Fitting a nanobody to a strand and helix of a DUF503 protein

An exposed strand beside an acidic helix poses a mixed chemical problem. A binder must satisfy backbone groups, cover small hydrophobic patches and accommodate carboxylates, all within a short distance. This was the site on the target, a DUF503 domain-containing protein, and the binder was a nanobody. All structures and binding effects described here were computed, not measured.

Target sequence: MSDALRKLLRESAQAPAINPHIGVLTLHFQLYACDDLKAKRKVFAPLKTIWGKEPDLAVAETDHQDILDCATWTVVALGSSSQQISQRLDQVEKAINERIDAAILDVDRQLL

Starting nanobody: EVQLVESGGGLVQAGGSLRLSCVASGITLSIYQVAWYRQPPGNERDWVATIKRDKTFYADSVKGRFTVSRDNAKNTLYLQMNSLEPEDTATYYCWDYEHRIWGQGTLVTVSS

Structure prediction before any mutation:
Amino acid sequence: MSDALRKLLRESAQAPAINPHIGVLTLHFQLYACDDLKAKRKVFAPLKTIWGKEPDLAVAETDHQDILDCATWTVVALGSSSQQISQRLDQVEKAINERIDAAILDVDRQLL
Amino acid sequence: EVQLVESGGGLVQAGGSLRLSCVASGITLSIYQVAWYRQPPGNERDWVATIKRDKTFYADSVKGRFTVSRDNAKNTLYLQMNSLEPEDTATYYCWDYEHRIWGQGTLVTVSS
């Protein structure tokens, strides 16, 4: 977890009653066995290049970086309400599932 | 009423075959992603196979022996299991990604 995320959460907790909210979406992927980590990174590159560039999102690989047959990626969304974040993460999850050539086997979601 | 119901489990000798079915009622099976999982006795639930749109994915332990398929007219997901081994003994569950629901499971026991 990045220091930027930690700082953002502290600043959210200090805001007025109608304050920013944070949603965390963690995706657990199974992929075909890849020959090397370069091939694995190509499968997941769109996570950084598409969603990692959205101004309300932060995206990072958070586990299994050196394992060829699975991957764990986390998306953090910033919004003004829990409902807005939930709808945003629903749209993002669906778009990721359609674009990334790997199977999403499990999904964890938290609202902060 | 919305549910997934697995069937076709039973006792089979090693080397044998079984075909499992998962029938959805109250919903249409997800066109995006449906999957089979299994839970060996006393162990955690493991991924087995996934259909994602028109692509299929398999765990290494079942690749070449199991085939996942679907019949949209019957709203049914199938798992053809060939060359069964005692290690395949488990309760098999189907899972629908879009609706986030699990079936109740069907027990497969493979004897040596």

Residues are numbered sequentially along each chain, without an antibody numbering scheme. The site centered on the target's strand from Ala103 to Leu105, the helix bearing Glu93, Asn97 and Glu98, and the loop between them. Each variant was compared with the template, the best design up to that point.

The first variant combined T50M in CDR2 with W95Y in CDR3. The binder's Thr50 had packed on the target's Ala103, while its Trp95 only grazed Ile104 and Leu105. The pair was expected to hurt binding. No reliable pose emerged. Methionine may have been too long for the space over Ala103, but its effect could not be separated from that of the tyrosine.

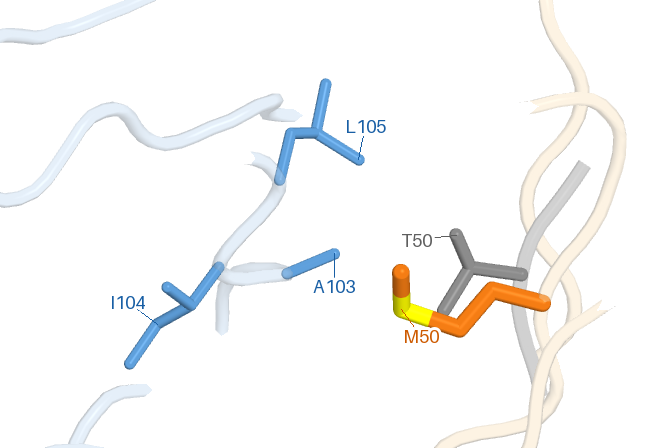
T50M near the target's Ala103, Ile104 and Leu105, with the old side chain gray, the new one orange and target residues blue. The close-ups each come from a single predicted structure, whose polar contacts are dashed; the discussion ignores those that don't recur across predictions.

R53K changed a CDR2 arginine that formed a salt bridge with the target's Glu98. It was predicted to be neutral, and the template stayed. Lysine hydrogen-bonded to the backbone of Glu98 instead, suggesting that either long, positive side chain could serve at this end of the helix.

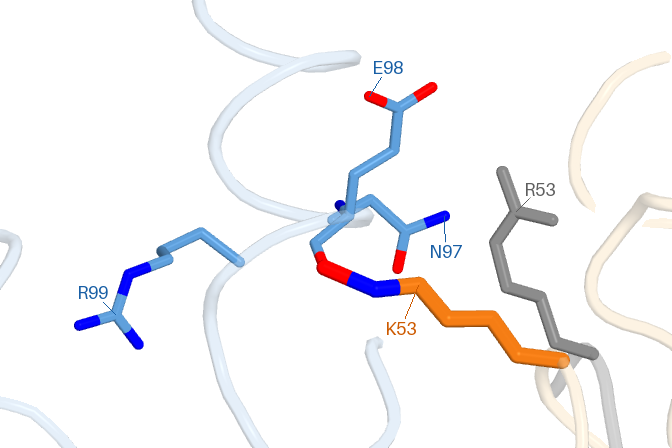
R53K beside the target's Asn97, Glu98 and Arg99.

In CDR1, Q33G removed a side chain from a position that packed on the target's Ile104 and hydrogen-bonded to its backbone. This variant was expected to be a weaker binder. Its placement was uncertain, plausibly because glycine offered no side chain to meet the strand and made the loop more flexible.

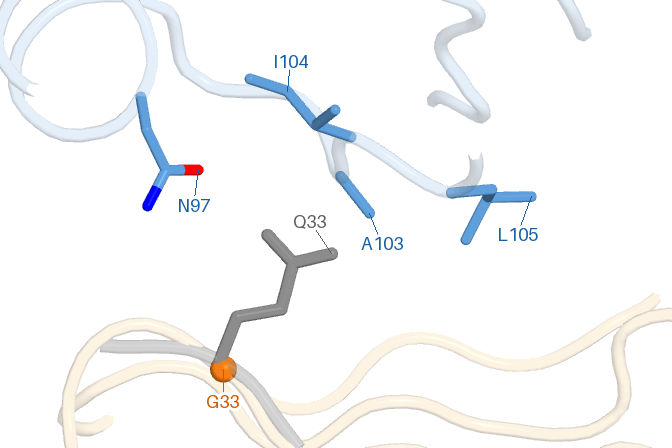
Q33G laid onto the earlier pose, with the target's Asn97, Ala103, Ile104 and Leu105.

The binder's Phe57, in CDR2, rested on the target's Tyr32 and Ala103. With F57H, the prediction came out about level, and the substitution was not kept. Histidine held on to Tyr32 but not Ala103, and the binder's Lys55 lost its salt bridge to Asp101. A close approach between the binder's Asp60 and the target's Asp69 also vanished, so losses and relief may have canceled.

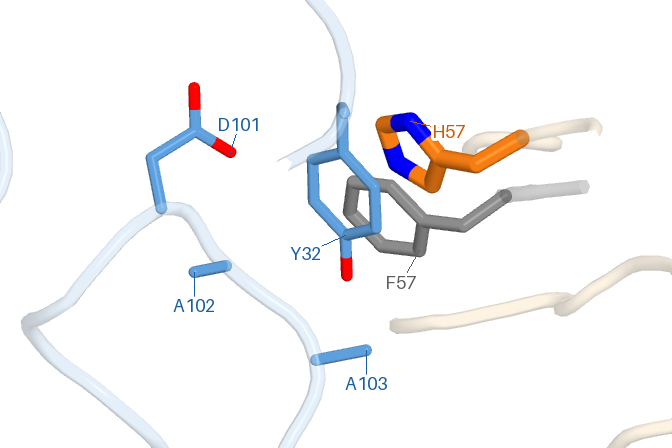
F57H with the target's Tyr32, Asp101, Ala102 and Ala103.

Q33Y was then paired with T56K, replacing the glutamine at the target's Ile104 and a CDR2 threonine that hardly reached the target's Tyr32. The variant came out behind in the prediction. It could not be docked with confidence. A rigid ring might not reproduce glutamine's fit against the strand, although the added lysine could also have been responsible.

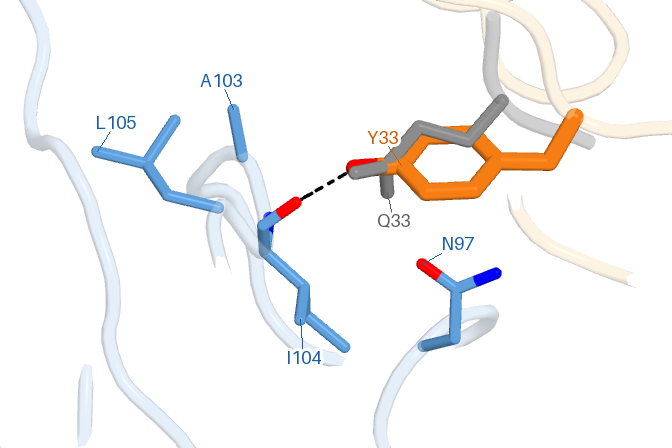
Q33Y near the target's Asn97, Ala103, Ile104 and Leu105.

The binder's Arg100, in CDR3, formed a salt bridge with the target's Glu93 while lying close to the like charge of Arg109. R100H was predicted to be deleterious. The complex lacked a well-defined arrangement. Histidine is shorter and mostly uncharged, so the lost ion pair probably outweighed any relief from repulsion.

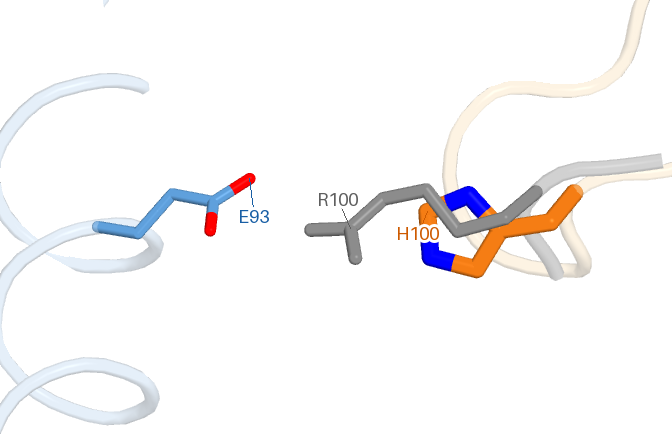
R100H opposite the target's Glu93.

Next came T56Q with F57Y, altering the threonine that brushed the target's Tyr32 and the phenylalanine on Tyr32 and Ala103. This variant was expected to be a stronger binder and became the template. The new Tyr57 packed on the target's Tyr32, Gln56 made no lasting contact, and the binder's Arg53 lost its salt bridge to Glu98. The binder's Arg100 no longer lay close to Arg109. These contacts did not clearly explain the gain, and neither substitution could be credited alone.

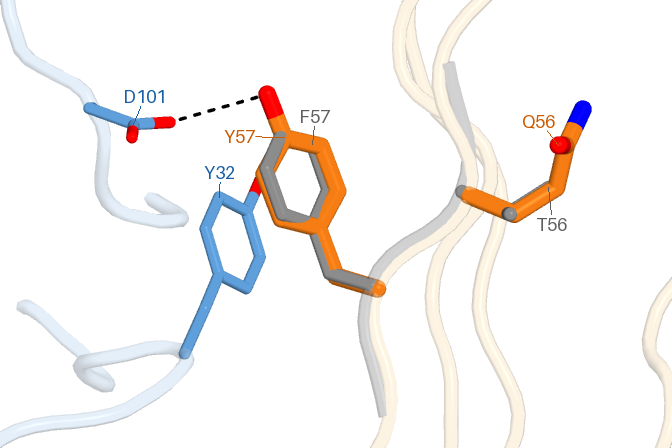
F57Y and T56Q with the target's Tyr32 and Asp101, the old binder laid onto the new pose.

Y97L replaced a CDR3 tyrosine that hydrogen-bonded to the target's Glu93 and packed on Asn97 and Ile104. The substitution was predicted to be beneficial and was carried forward. Leucine kept only the Ile104 contact, and the binder's Gln33 also gained packing on that residue. A compact aliphatic group perhaps fitted the isoleucine better than a ring did, making the hydrogen bond dispensable.

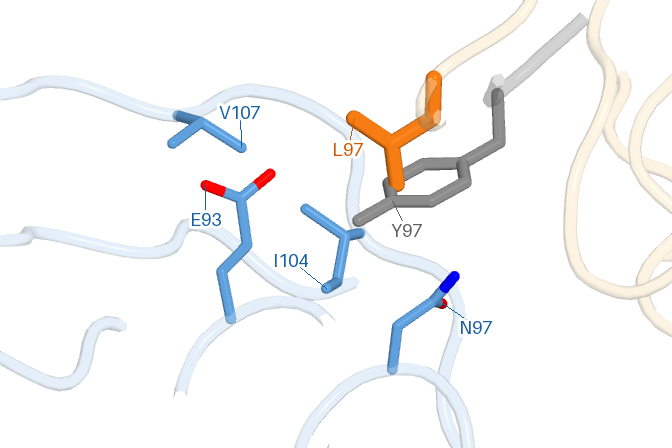
Y97L among the target's Glu93, Asn97, Ile104 and Val107.

By now the binder's Arg53 made only glancing contact with the target's Glu98. R53M was inferior by the score. Methionine was equally marginal there, but other contacts shifted: the binder's Tyr32 moved from Glu98 to Asn97, and its Gln33 and Lys55 lost packing on Ala103 and Asp101, respectively. Since lysine had been tolerated earlier, positive charge may have helped orient the loop even without a steady salt bridge.

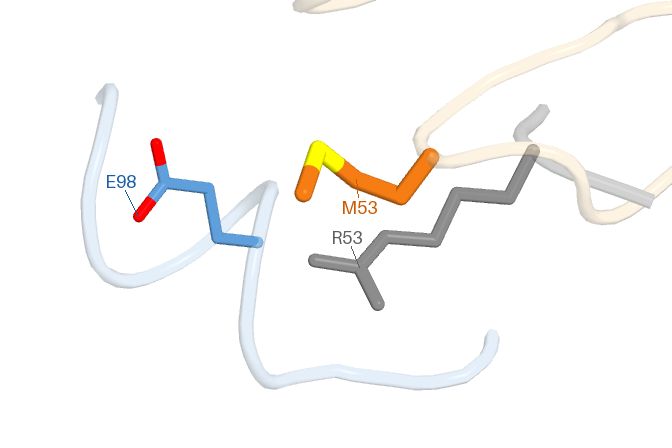
R53M beside the target's Glu98.

Y32F and L97P were tried together, changing the CDR1 tyrosine that lay against the target's Glu98 and the leucine on Ile104. The combination was expected to weaken binding. Phenylalanine preserved the Glu98 contact, whereas proline had no persistent partner. Lost packing or a constrained CDR3 backbone seemed the likelier cause, though neither substitution was tested separately.

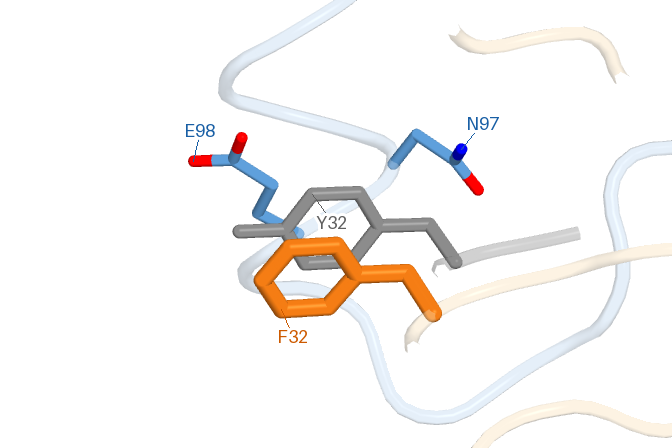
Y32F next to the target's Asn97 and Glu98.

In the current template, the binder's Tyr57 covered the target's Leu31, Tyr32, Ala102 and Ala103. Y57E came out far behind in the prediction. No dependable binding mode was found. Glutamate presumably stripped the aromatic cover from a largely nonpolar patch and brought negative charge near the target's Asp101.

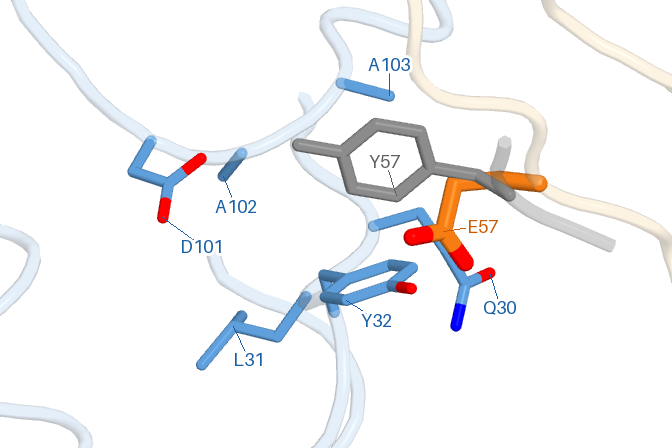
Y57E with the target's Gln30, Leu31, Tyr32, Asp101, Ala102 and Ala103.

Another variant combined Y57W, over that same patch, with K52H. The binder's Lys52, in CDR2, had hydrogen-bonded to the backbone of the target's Asn97, Ile100 and Ala102, and also engaged the Asn97 side chain. This was expected to be a much weaker binder. Its pose was unresolved. Histidine probably could not reach all of lysine's partners, leaving it unclear whether tryptophan itself was tolerated.

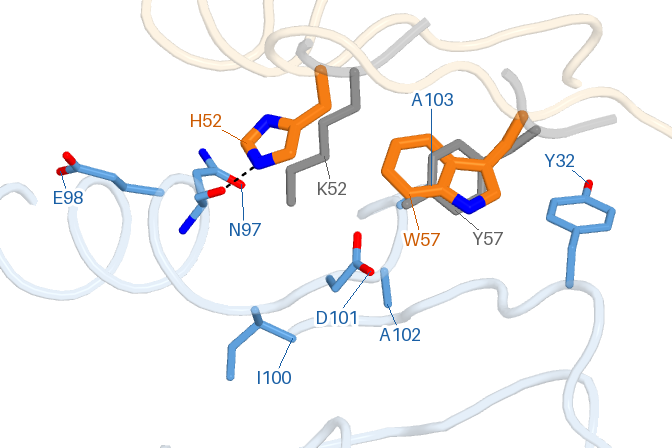
Y57W and K52H near the target's Tyr32, Asn97, Ile100, Ala102 and Ala103.

Q33W put an indole where the binder's glutamine packed on the target's Ala103 and Ile104 and bonded to the Ile104 backbone. It was predicted to be strongly deleterious. The nanobody found no convincing position. Taken with the glycine and tyrosine variants, this suggested a need for a slender polar side chain that could lie close to the strand.

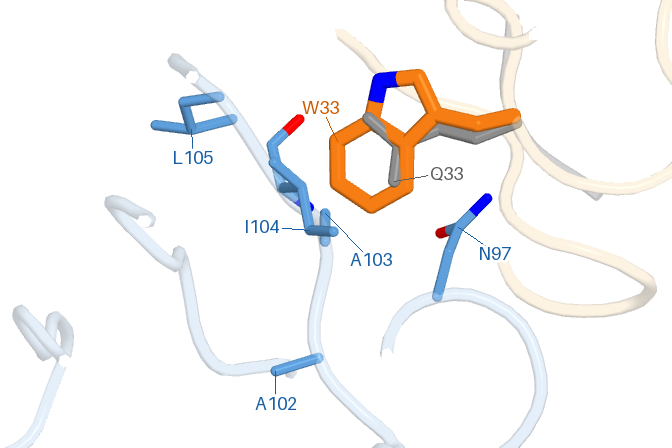
Q33W laid onto the earlier pose, with the target's Asn97 and Ala102 through Leu105.

R53S shortened the arginine that skimmed the target's Glu98. The variant was far inferior by the score. Serine made no stable contact, and the binder's Tyr32 left Glu98 for Glu93 and Lys94, while its Gln33 and Lys55 again lost packing on Ala103 and Asp101. Removing length as well as charge may have let the binder slip further than methionine had.

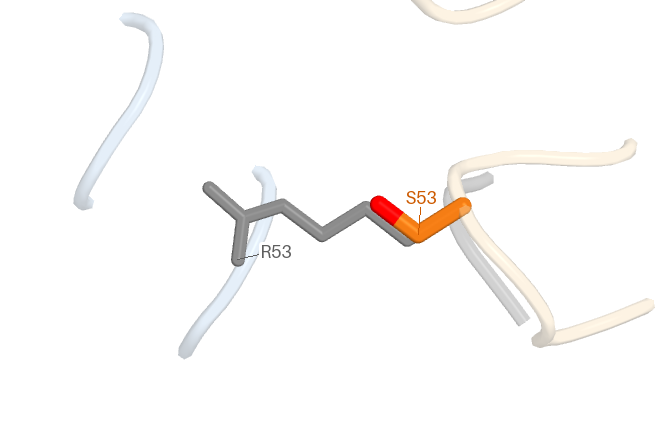
R53S with the old binder laid onto the new pose and no target residue close enough to be drawn.

K52M exchanged the lysine bonded to the target's Asn97, Ile100 and Ala102 for an uncharged chain of similar shape. This was expected to hurt badly. The model gave no trustworthy complex. Backbone carbonyls at a helix end welcome an ammonium group, and methionine has no side-chain donor, so lysine's charged tip was probably what mattered.

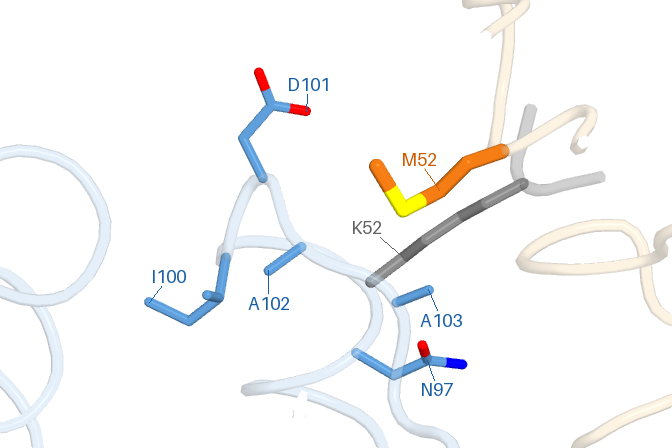
K52M facing the target's Asn97 and Ile100 through Ala103.

Y57E returned alongside R100E, replacing both the ring over the target's Tyr32 patch and the arginine that now bridged Asp90 and Glu93. The prediction put this variant far behind. Its orientation remained undetermined. A carboxylate facing the acidic helix was likely unfavorable, but Y57E alone had already caused a large predicted loss, so the cost of the charge reversal was unknown.

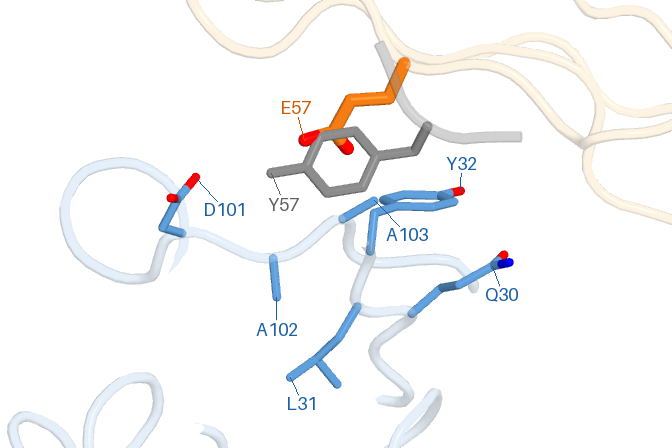
Y57E near the target's Gln30, Leu31, Tyr32 and Asp101 through Ala103.

T50V swapped a hydroxyl for a methyl group on the binder's threonine that packed against the target's Ala103. The result was expected to be a much stronger binder, and it became the template. Valine kept that contact, the binder's Leu97 gained packing on Asn97, and its Asp60 no longer sat close to the target's Asp69. Valine probably preserved the shape while avoiding the cost of burying a hydroxyl against alanine.

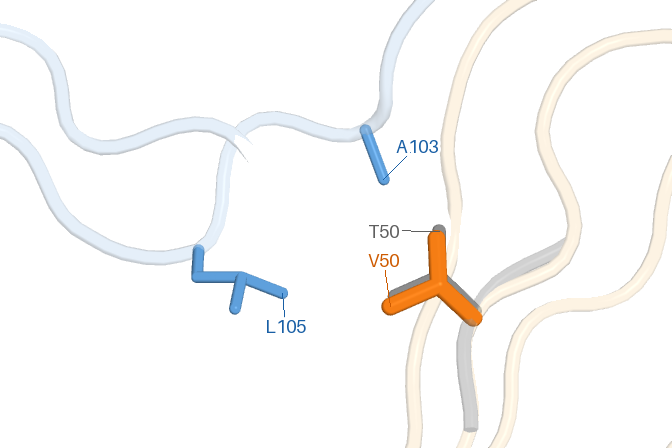
T50V against the target's Ala103 and Leu105.

This was the best design overall, carrying T50V, T56Q, F57Y and Y97L. It came out far ahead of the starting nanobody in the prediction, with a confidently modelled interface.

Final nanobody: EVQLVESGGGLVQAGGSLRLSCVASGITLSIYQVAWYRQPPGNERDWVAVIKRDKQYYADSVKGRFTVSRDNAKNTLYLQMNSLEPEDTATYYCWDLEHRIWGQGTLVTVSS

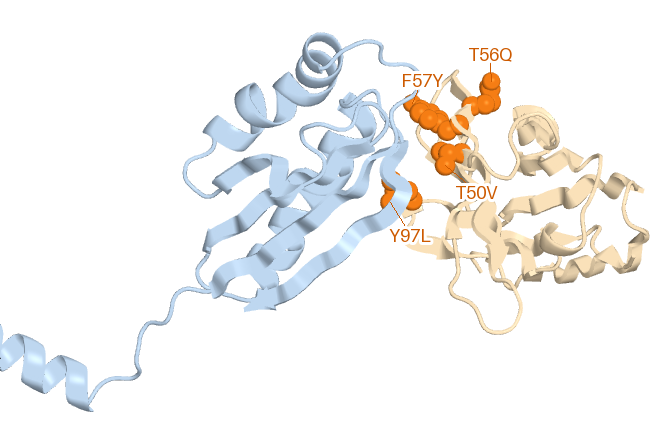
The final complex, with the target pale blue, the binder pale orange and side chains that differ from the start as orange spheres.

For this target, the predictions favored compact hydrophobic side chains along the strand: valine at binder position 50 over the target's Ala103, and leucine at 97 against Ile104 and Asn97. They favored glutamine at 33, where it met the Ile104 backbone, and an aromatic ring at 57 over the patch around the target's Tyr32. The binder's framework residues Tyr37 and Trp47, never varied, completed the cover at Leu105.

Along the helix, the predictions favored positive charge: lysine at binder position 52 for the backbone of the target's Asn97, Ile100 and Ala102, arginine or lysine at 53 near Glu98, and arginine at 100 for Asp90 and Glu93. They argued against removing those charges, putting glycine or a bulky ring at 33, or placing a carboxylate at 57.